Mutating a minibinder against a bacterial oxidoreductase

The target, a bacterial oxidoreductase or one domain of it: MADQILKGEQVVADDWSFLGSEEPLPNTAQPLVFEYGRWLEQHDQCIDYPGPKGLALANTDSLSQLVPDLDLLQLICIDFPAPGDGRGYSLARILRERYDYRGELRAVGEVQLDQLYLLRRVGFNAFALPANQQVSDAAKYLKPFSASYQK

The starting minibinder, 72 residues long: QVETLLEAVRELIKIFESSDDDDHDEMYAAAFKLVRAVRRQLEESEDPEEIKQYEHIEDILYDLFDRLIDRN

Predicted complex (target, then binder):
Amino acid sequence: MADQILKGEQVVADDWSFLGSEEPLPNTAQPLVFEYGRWLEQHDQCIDYPGPKGLALANTDSLSQLVPDLDLLQLICIDFPAPGDGRGYSLARILRERYDYRGELRAVGEVQLDQLYLLRRVGFNAFALPANQQVSDAAKYLKPFSASYQK
Amino acid sequence: QVETLLEAVRELIKIFESSDDDDHDEMYAAAFKLVRAVRRQLEESEDPEEIKQYEHIEDILYDLFDRLIDRN
């Protein structure tokens, strides 16, 4: 996971830990992000985890099996293998509009500053930027370029 | 150029309006590429009239993007 996350207009520390597919569940209640495959295969163990639960989705994953669990998830991360991949946009919109997901929806992977406004429009409210991006300047990219460029 | 980008946007709008399919993944990707191109022109231009034209194109693209969203 990234050290810093753009959430709303603020840069915050990432409190979530990624649990690898073969890592044992810890005996703590720390916030954990599960892989979707593990979530489906070890469902009872995942939902019984006492801490905050997040889920990592690839942009090709089907949402149909996830719908009953959406209220359990405080975080959903959607991976972008390339900037502007349309499938990640579609997943986010479906989560927000069709399934009314109200938790944190985070764009991760190949996420660049010039995507942030469009990502926000489809329903993302958190962004994990690659290390080579200046997160401190990122909030201005949540607006149309014309508004953020002109001063 | 302004006219080249306008023509590309008009073509994308025609494709959207003629499509009955709710699968818009390729249109989201195309719209993003055009937004990126417009933003590059806005960064490079110092001509107030060009800037105004590119801002207008940007608005059109965001309206299209919202329409794509509403169809899902």

The binder's second and third helices lay against a largely helical face of the target. At one end of the site were the target's P83, G84, G86, Y89 and S90. In the middle were hydrophobic L118 and V122, bordered by charged D114, R93 and R121, and at the other end were P144, F145 and S146. Below, residues numbered up to 72 are the binder's, and all higher numbers are the target's.

Every structure and every change in binding described here was predicted by computation, and none was measured. Each trial was made from, and compared with, the current lead, initially the starting design.

Trial 1 made Y28F in the binder's second helix, where the tyrosine had rested on the target's Y89 and S90. Predicted affinity was essentially unchanged, and the starting design stayed the lead. F28 kept Y89 and turned to G84 and G86, while nearby D25 lost its contacts and N72 gained a hydrogen bond to S90. The hydroxyl seemed dispensable.

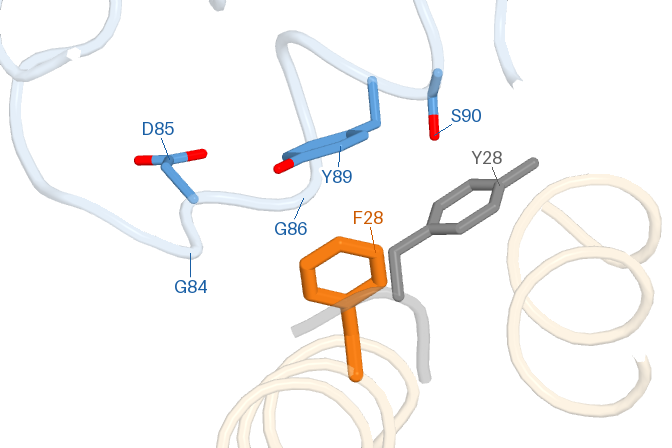
Y28F near target G84, D85, G86, Y89 and S90, with the old side chain in gray, the new one in orange and target residues in blue. In every panel, a dashed line is a polar contact in that particular model; the description keeps to bonds found in a majority of the models.

Trial 2 combined Y28F with L42Y, farther along the same helix, where leucine had touched F145. Predicted affinity rose, and this double mutant became the current lead. The binder shifted, and F28 lay over G84, D85, G86 and Y89. Y42 packed against F145, S146 and K151, hydrogen bonded to the backbone of Y149, and bonded to K151 through its own backbone. Since Y28F alone had been neutral, the gain probably came from L42Y, whose longer, polar-tipped side chain could reach the target's terminal loop.

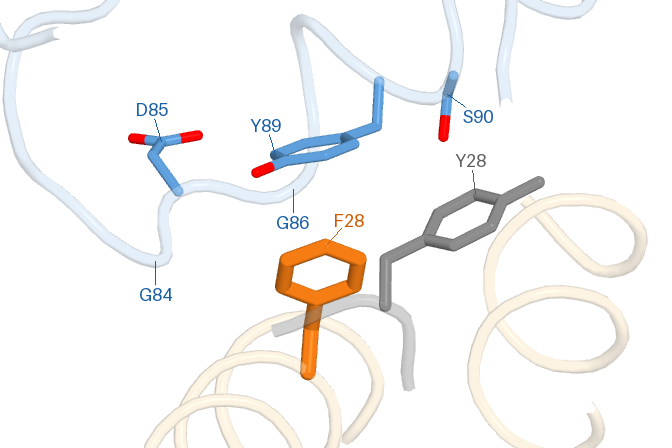
Y28F beside target G84, D85, G86, Y89 and S90.

Trial 3 paired D25E with F65Y. D25 had only grazed R87, while F65, in the third helix, had sat on L118. Predicted affinity fell sharply, and the variant was dropped. The binder took a different pose, in which neither new residue held a steady contact. A hydroxyl may be hard to accommodate near L118 at this position, but the two mutations could not be separated.

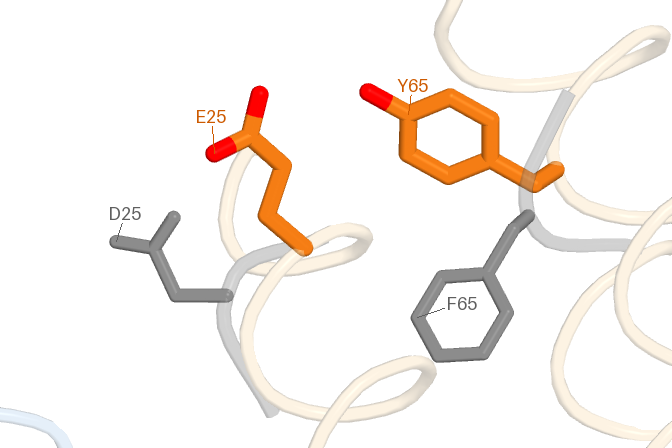
F65Y and D25E, with the old binder laid onto the new pose and no target residue close enough to draw.

Trial 4 introduced E55L and D70Y, both in the third helix. E55 had touched S146, and D70 had formed a salt bridge with R93. The result was a large fall in predicted affinity. L55 packed on F145, S146 and Y149, and Y70 on R93 and E97, but the salt bridges from both D70 and D66 to R93 were gone. The added packing may have been poor compensation for those charge pairs.

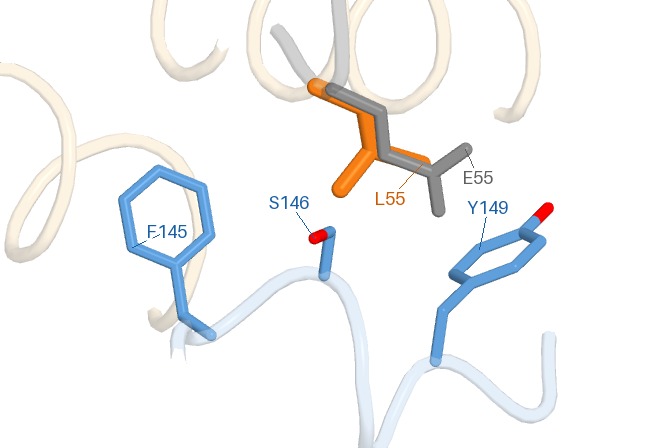
E55L with target F145, S146 and Y149.

In trial 5, R36M accompanied E55R. R36 had made a salt bridge with D114 and a hydrogen bond to Q112, and E55 had lain against S146. Predicted affinity fell. M36 hardly reached D114, whereas R55 still touched S146. Losing the positive partner of D114 was a plausible cause, although the charge reversal at 55 could have contributed.

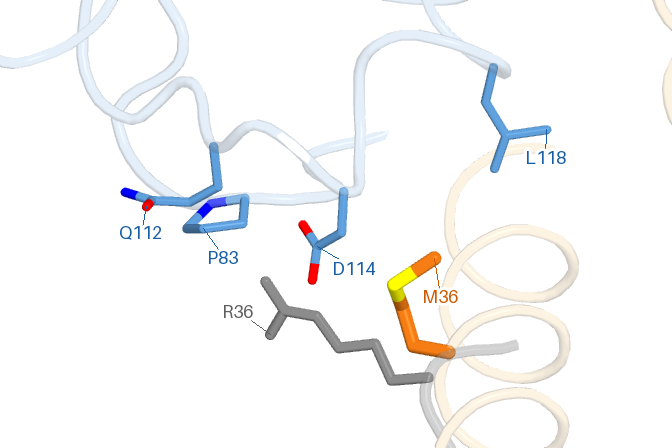
R36M among target P83, Q112, D114 and L118.

Trial 6 made Y42F and E58F. Y42 had spanned F145, S146 and K151 and bonded to the Y149 backbone. E58 had packed on P144 and F145 and hydrogen bonded to S146 and to the backbone of F145 and S146. The pair lowered predicted affinity. Each phenylalanine touched only F145, and neither side chain could form the earlier hydrogen bonds, suggesting that this end of the site needed polar partners as well as packing.

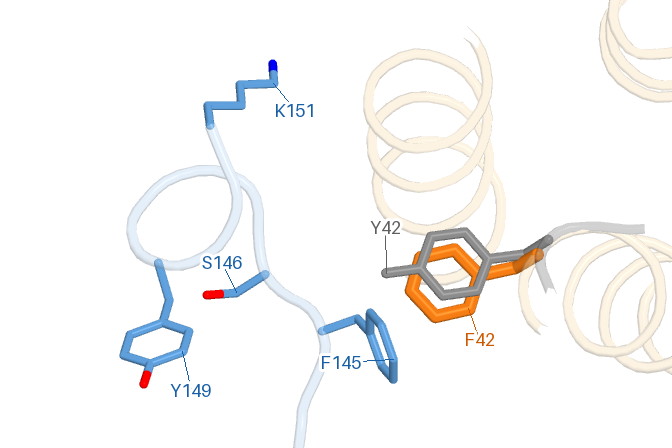
Y42F next to target F145, S146, Y149 and K151.

Trial 7 tested E58M, replacing the glutamate bonded to F145 and S146, together with D70E, lengthening the acid paired with R93. Predicted affinity declined. M58 kept only its packing on F145, and E70 scarcely met R93. Either loss could have mattered. Methionine cannot replace a carboxylate's hydrogen bonds, and even a charge-preserving mutation can misplace a salt bridge.

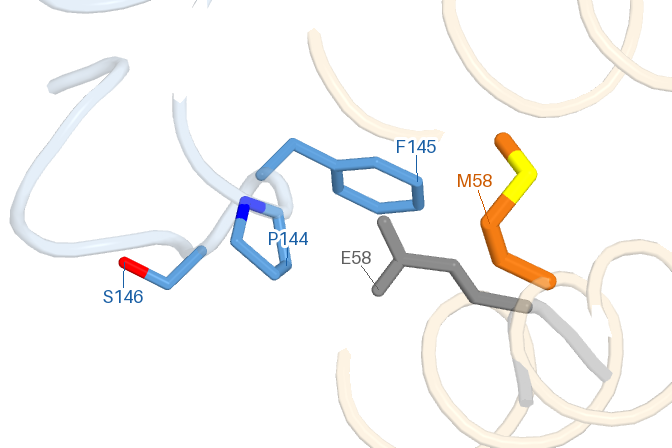
E58M with target P144, F145 and S146.

Trial 8 brought Y42A and Y62E. Y42 had reached from F145 to K151, and Y62 had covered Y117, L118 and P144. Predicted affinity went down. The binder shifted, A42 retained only F145, and E62 packed on and hydrogen bonded to Y117 alone. The new bond apparently did not make up for the surface that the two rings had covered.

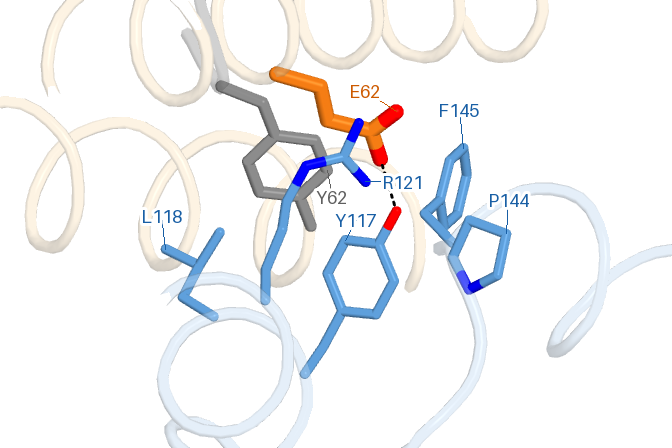
Y62E near target Y117, L118, R121, P144 and F145.

Trial 9 made E58F by itself, removing the glutamate that had lain on P144 and F145 and bonded to the F145–S146 stretch. Predicted affinity fell. F58 touched only F145, while V38 lost F145 and Y42 lost S146. As with M58, a nonpolar side chain gave up the hydrogen bonds, which likely explained the cost. This mutation alone could also account for the fall in trial 6, leaving the value of the Y42 hydroxyl uncertain.

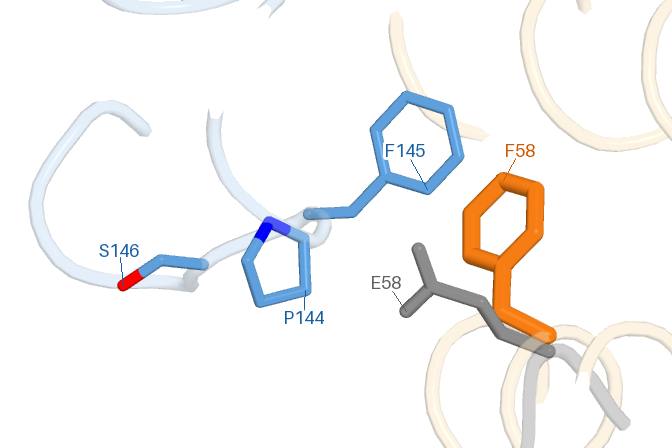
E58F beside target P144, F145 and S146.

Trial 10 was F32N, in the second helix, where the ring had nestled against P83, G84, Q115 and L118. This reduced predicted affinity. N32 merely brushed G84, Q115 and L118, and was probably too short to fill the space between them.

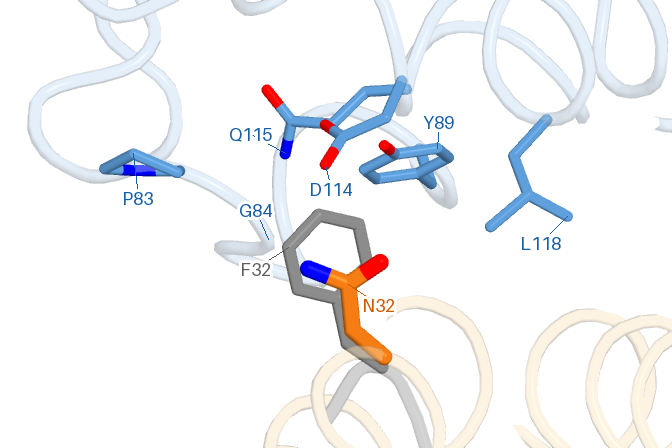
F32N among target P83, G84, Y89, D114, Q115 and L118.

Trial 11 joined I51T to N72Q. I51, in the third helix, had touched K151, and N72, the binder's last residue, had hydrogen bonded to S90. Predicted affinity held about level, and the lead was kept. T51 and Q72 made the same contacts as their predecessors, so these peripheral positions appeared to tolerate modest changes.

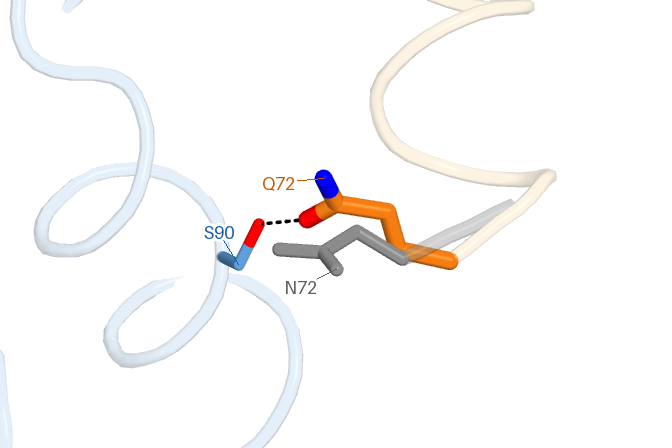
N72Q with target S90.

Trial 12 combined F28Q with F65Y. F28 had lain across G84, D85, G86 and Y89, and F65 on L118. Predicted affinity dropped steeply. Q28 kept only Y89. Y65 packed on L118 and R121 and bonded to the L118 backbone, but D66 and I69 lost their hold on R93. Glycines leave backbone exposed for a flat ring to cover, which glutamine may have done poorly. F65Y was also suspect, having now appeared in two large falls, though never alone.

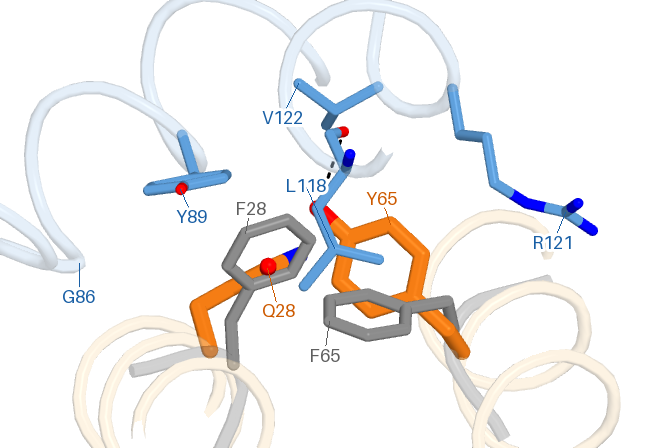
F28Q and F65Y near target G86, Y89, L118, R121 and V122, with the old binder laid onto the new pose.

Trial 13 made F28Y and Y42H, changing the rings that had covered the G84–G86 stretch and reached from F145 to K151. Predicted affinity was lower. In a shifted pose, Y28 returned to Y89 and S90, and H42 packed on F145 and Y149 without the earlier hydrogen bonds. Tyrosine and phenylalanine at 28 had been equivalent in trial 1, so the shorter histidine was the likelier cause.

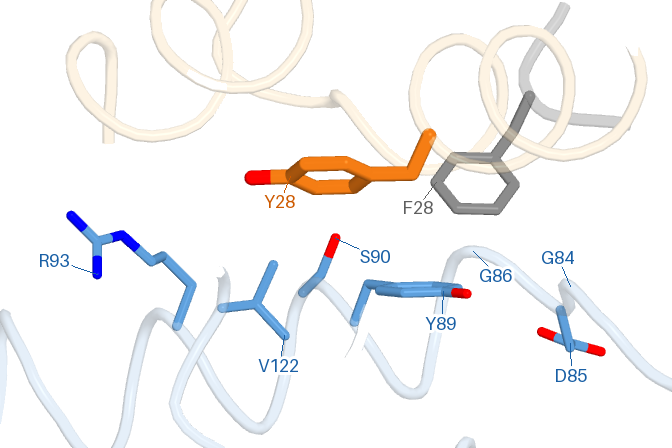
F28Y with target G84, D85, G86, Y89, S90, R93 and V122.

Trial 14 paired F32S with R36Y. F32 had packed on P83, G84, Q115 and L118, and R36 had engaged Q112 and D114. A fall in predicted affinity followed. S32 made only glancing contacts, and Y36 lay against D114 without a salt bridge. This echoed the earlier losses of bulk at 32 and charge at 36, though the share of each was unknown.

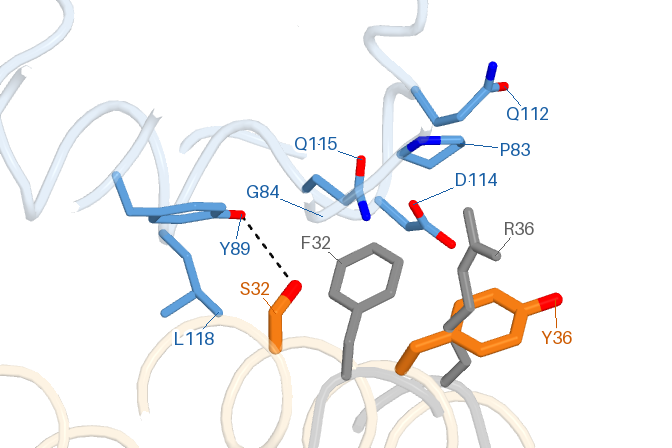
F32S and R36Y among target P83, G84, Y89, Q112, D114, Q115 and L118.

Trial 15 introduced Y42D and I69Y. Y42 had held the stretch from F145 to K151, and I69, late in the third helix, had packed against Y89, R93 and V122. Predicted affinity fell a long way. The variant could not be placed reliably on the target, so there were no contacts to explain the result. Lost packing at 42 and crowding at 69 were only possibilities.

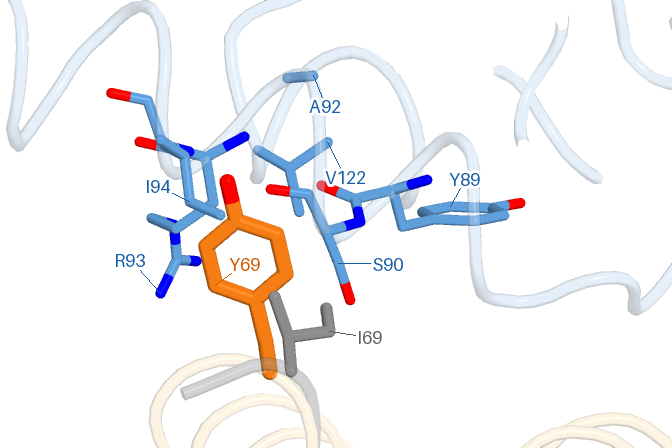
I69Y near target Y89, S90, A92, R93, I94 and V122, with the variant laid onto the earlier design's pose.

Trial 16 made R39E and Y62S. R39, in the second helix, had lain along Y141 and F145, and Y62 on Y117, L118 and P144. Predicted affinity plunged. Again no dependable pose emerged, leaving the cause open. Both mutations shortened side chains that had rested on target rings, and one also reversed a charge.

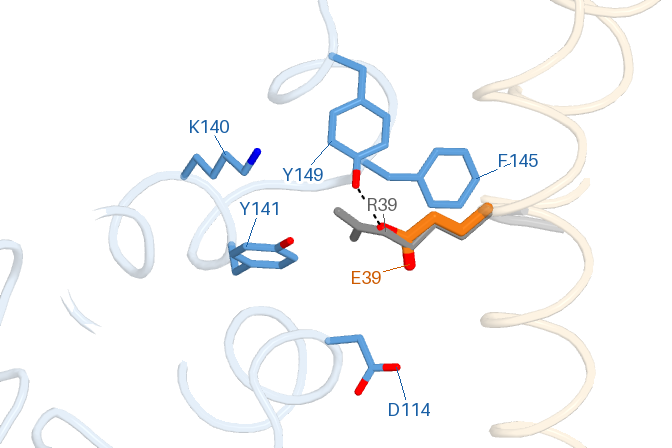
R39E with target D114, K140, Y141, F145 and Y149.

Trial 17 tested F32Y and N72Y. F32 had touched P83, G84, Q115 and L118, and N72 had bonded to S90. Predicted affinity rose, and both mutations passed into the new lead. Y32 kept P83, G84 and Q115 and gave up L118, but packed on and hydrogen bonded to D114. Y72 exchanged its hydrogen bond for packing on G86, R87 and S90. Unlike asparagine or serine, tyrosine preserved the ring at 32 while adding a polar group, though either mutation might have supplied the gain.

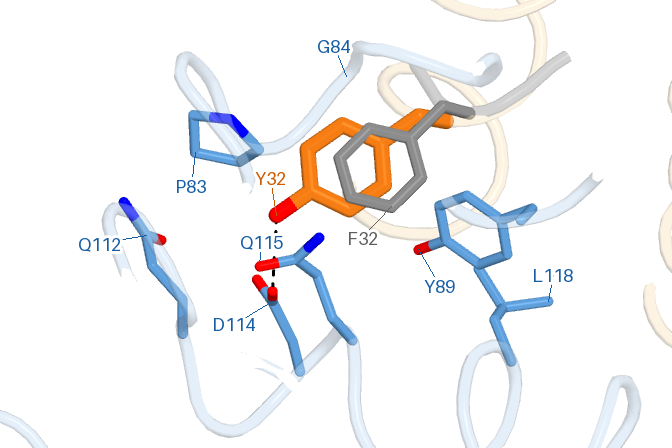
F32Y among target P83, G84, Y89, Q112, D114, Q115 and L118.

Trial 18 made V35Y in the second helix, where valine had only just reached F145. Predicted affinity rose strongly, and the variant became the lead. Y35 packed against both L118 and F145. The ring probably filled space that valine had left open between these hydrophobic residues, and as a lone mutation it could take the credit.

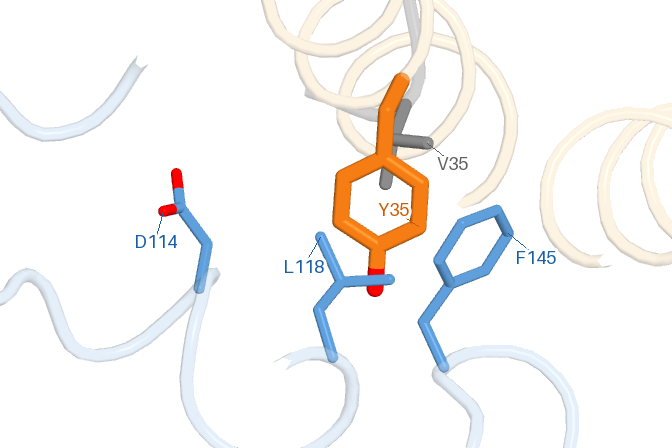
V35Y beside target D114, L118 and F145.

The best design carried Y28F, F32Y, V35Y, L42Y and N72Y. Its predicted affinity was far above that of the starting design, and its interface was modelled with confidence.

Its sequence: QVETLLEAVRELIKIFESSDDDDHDEMFAAAYKLYRAVRRQYEESEDPEEIKQYEHIEDILYDLFDRLIDRY

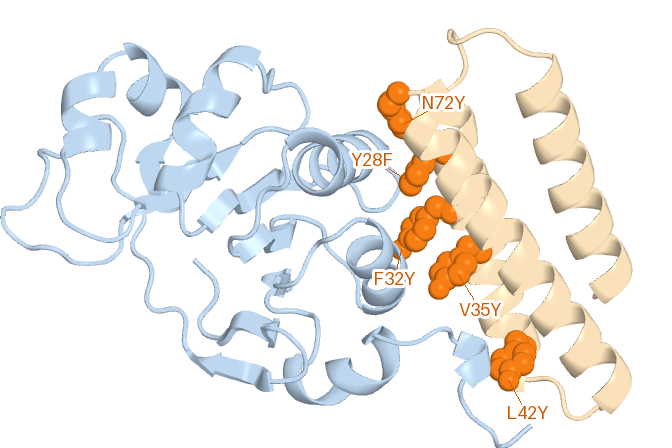
The whole final complex, with the target in pale blue, the binder in pale orange and side chains that differ from the start as orange spheres.

For this target, the predictions favored a row of aromatic side chains along the binder's second helix. The clearest cases were tyrosine at 35, spanning the target's L118 and F145, and tyrosine at 42, reaching from F145 to K151. Position 32 called for a ring against P83 and G84, and position 28 accepted phenylalanine or tyrosine beside Y89. Tyrosines at 32 and 72 were favored as a pair.

The predictions also favored keeping polar partners around that packing, most clearly E58 for the backbone of F145 and S146. Paired mutations gave less direct support for R36 opposite D114, D70 opposite R93, R39 on Y141 and F145, and Y62, F65 and I69 over the central hydrophobic patch. They argued against small polar residues at 32, shorter side chains at 42 or 62, nonpolar ones at 58 and, tentatively, tyrosine at 65. Added bulk was favored where it reached uncovered target surface, and disfavored where it displaced a salt bridge or the hydrogen bonds to the target's backbone.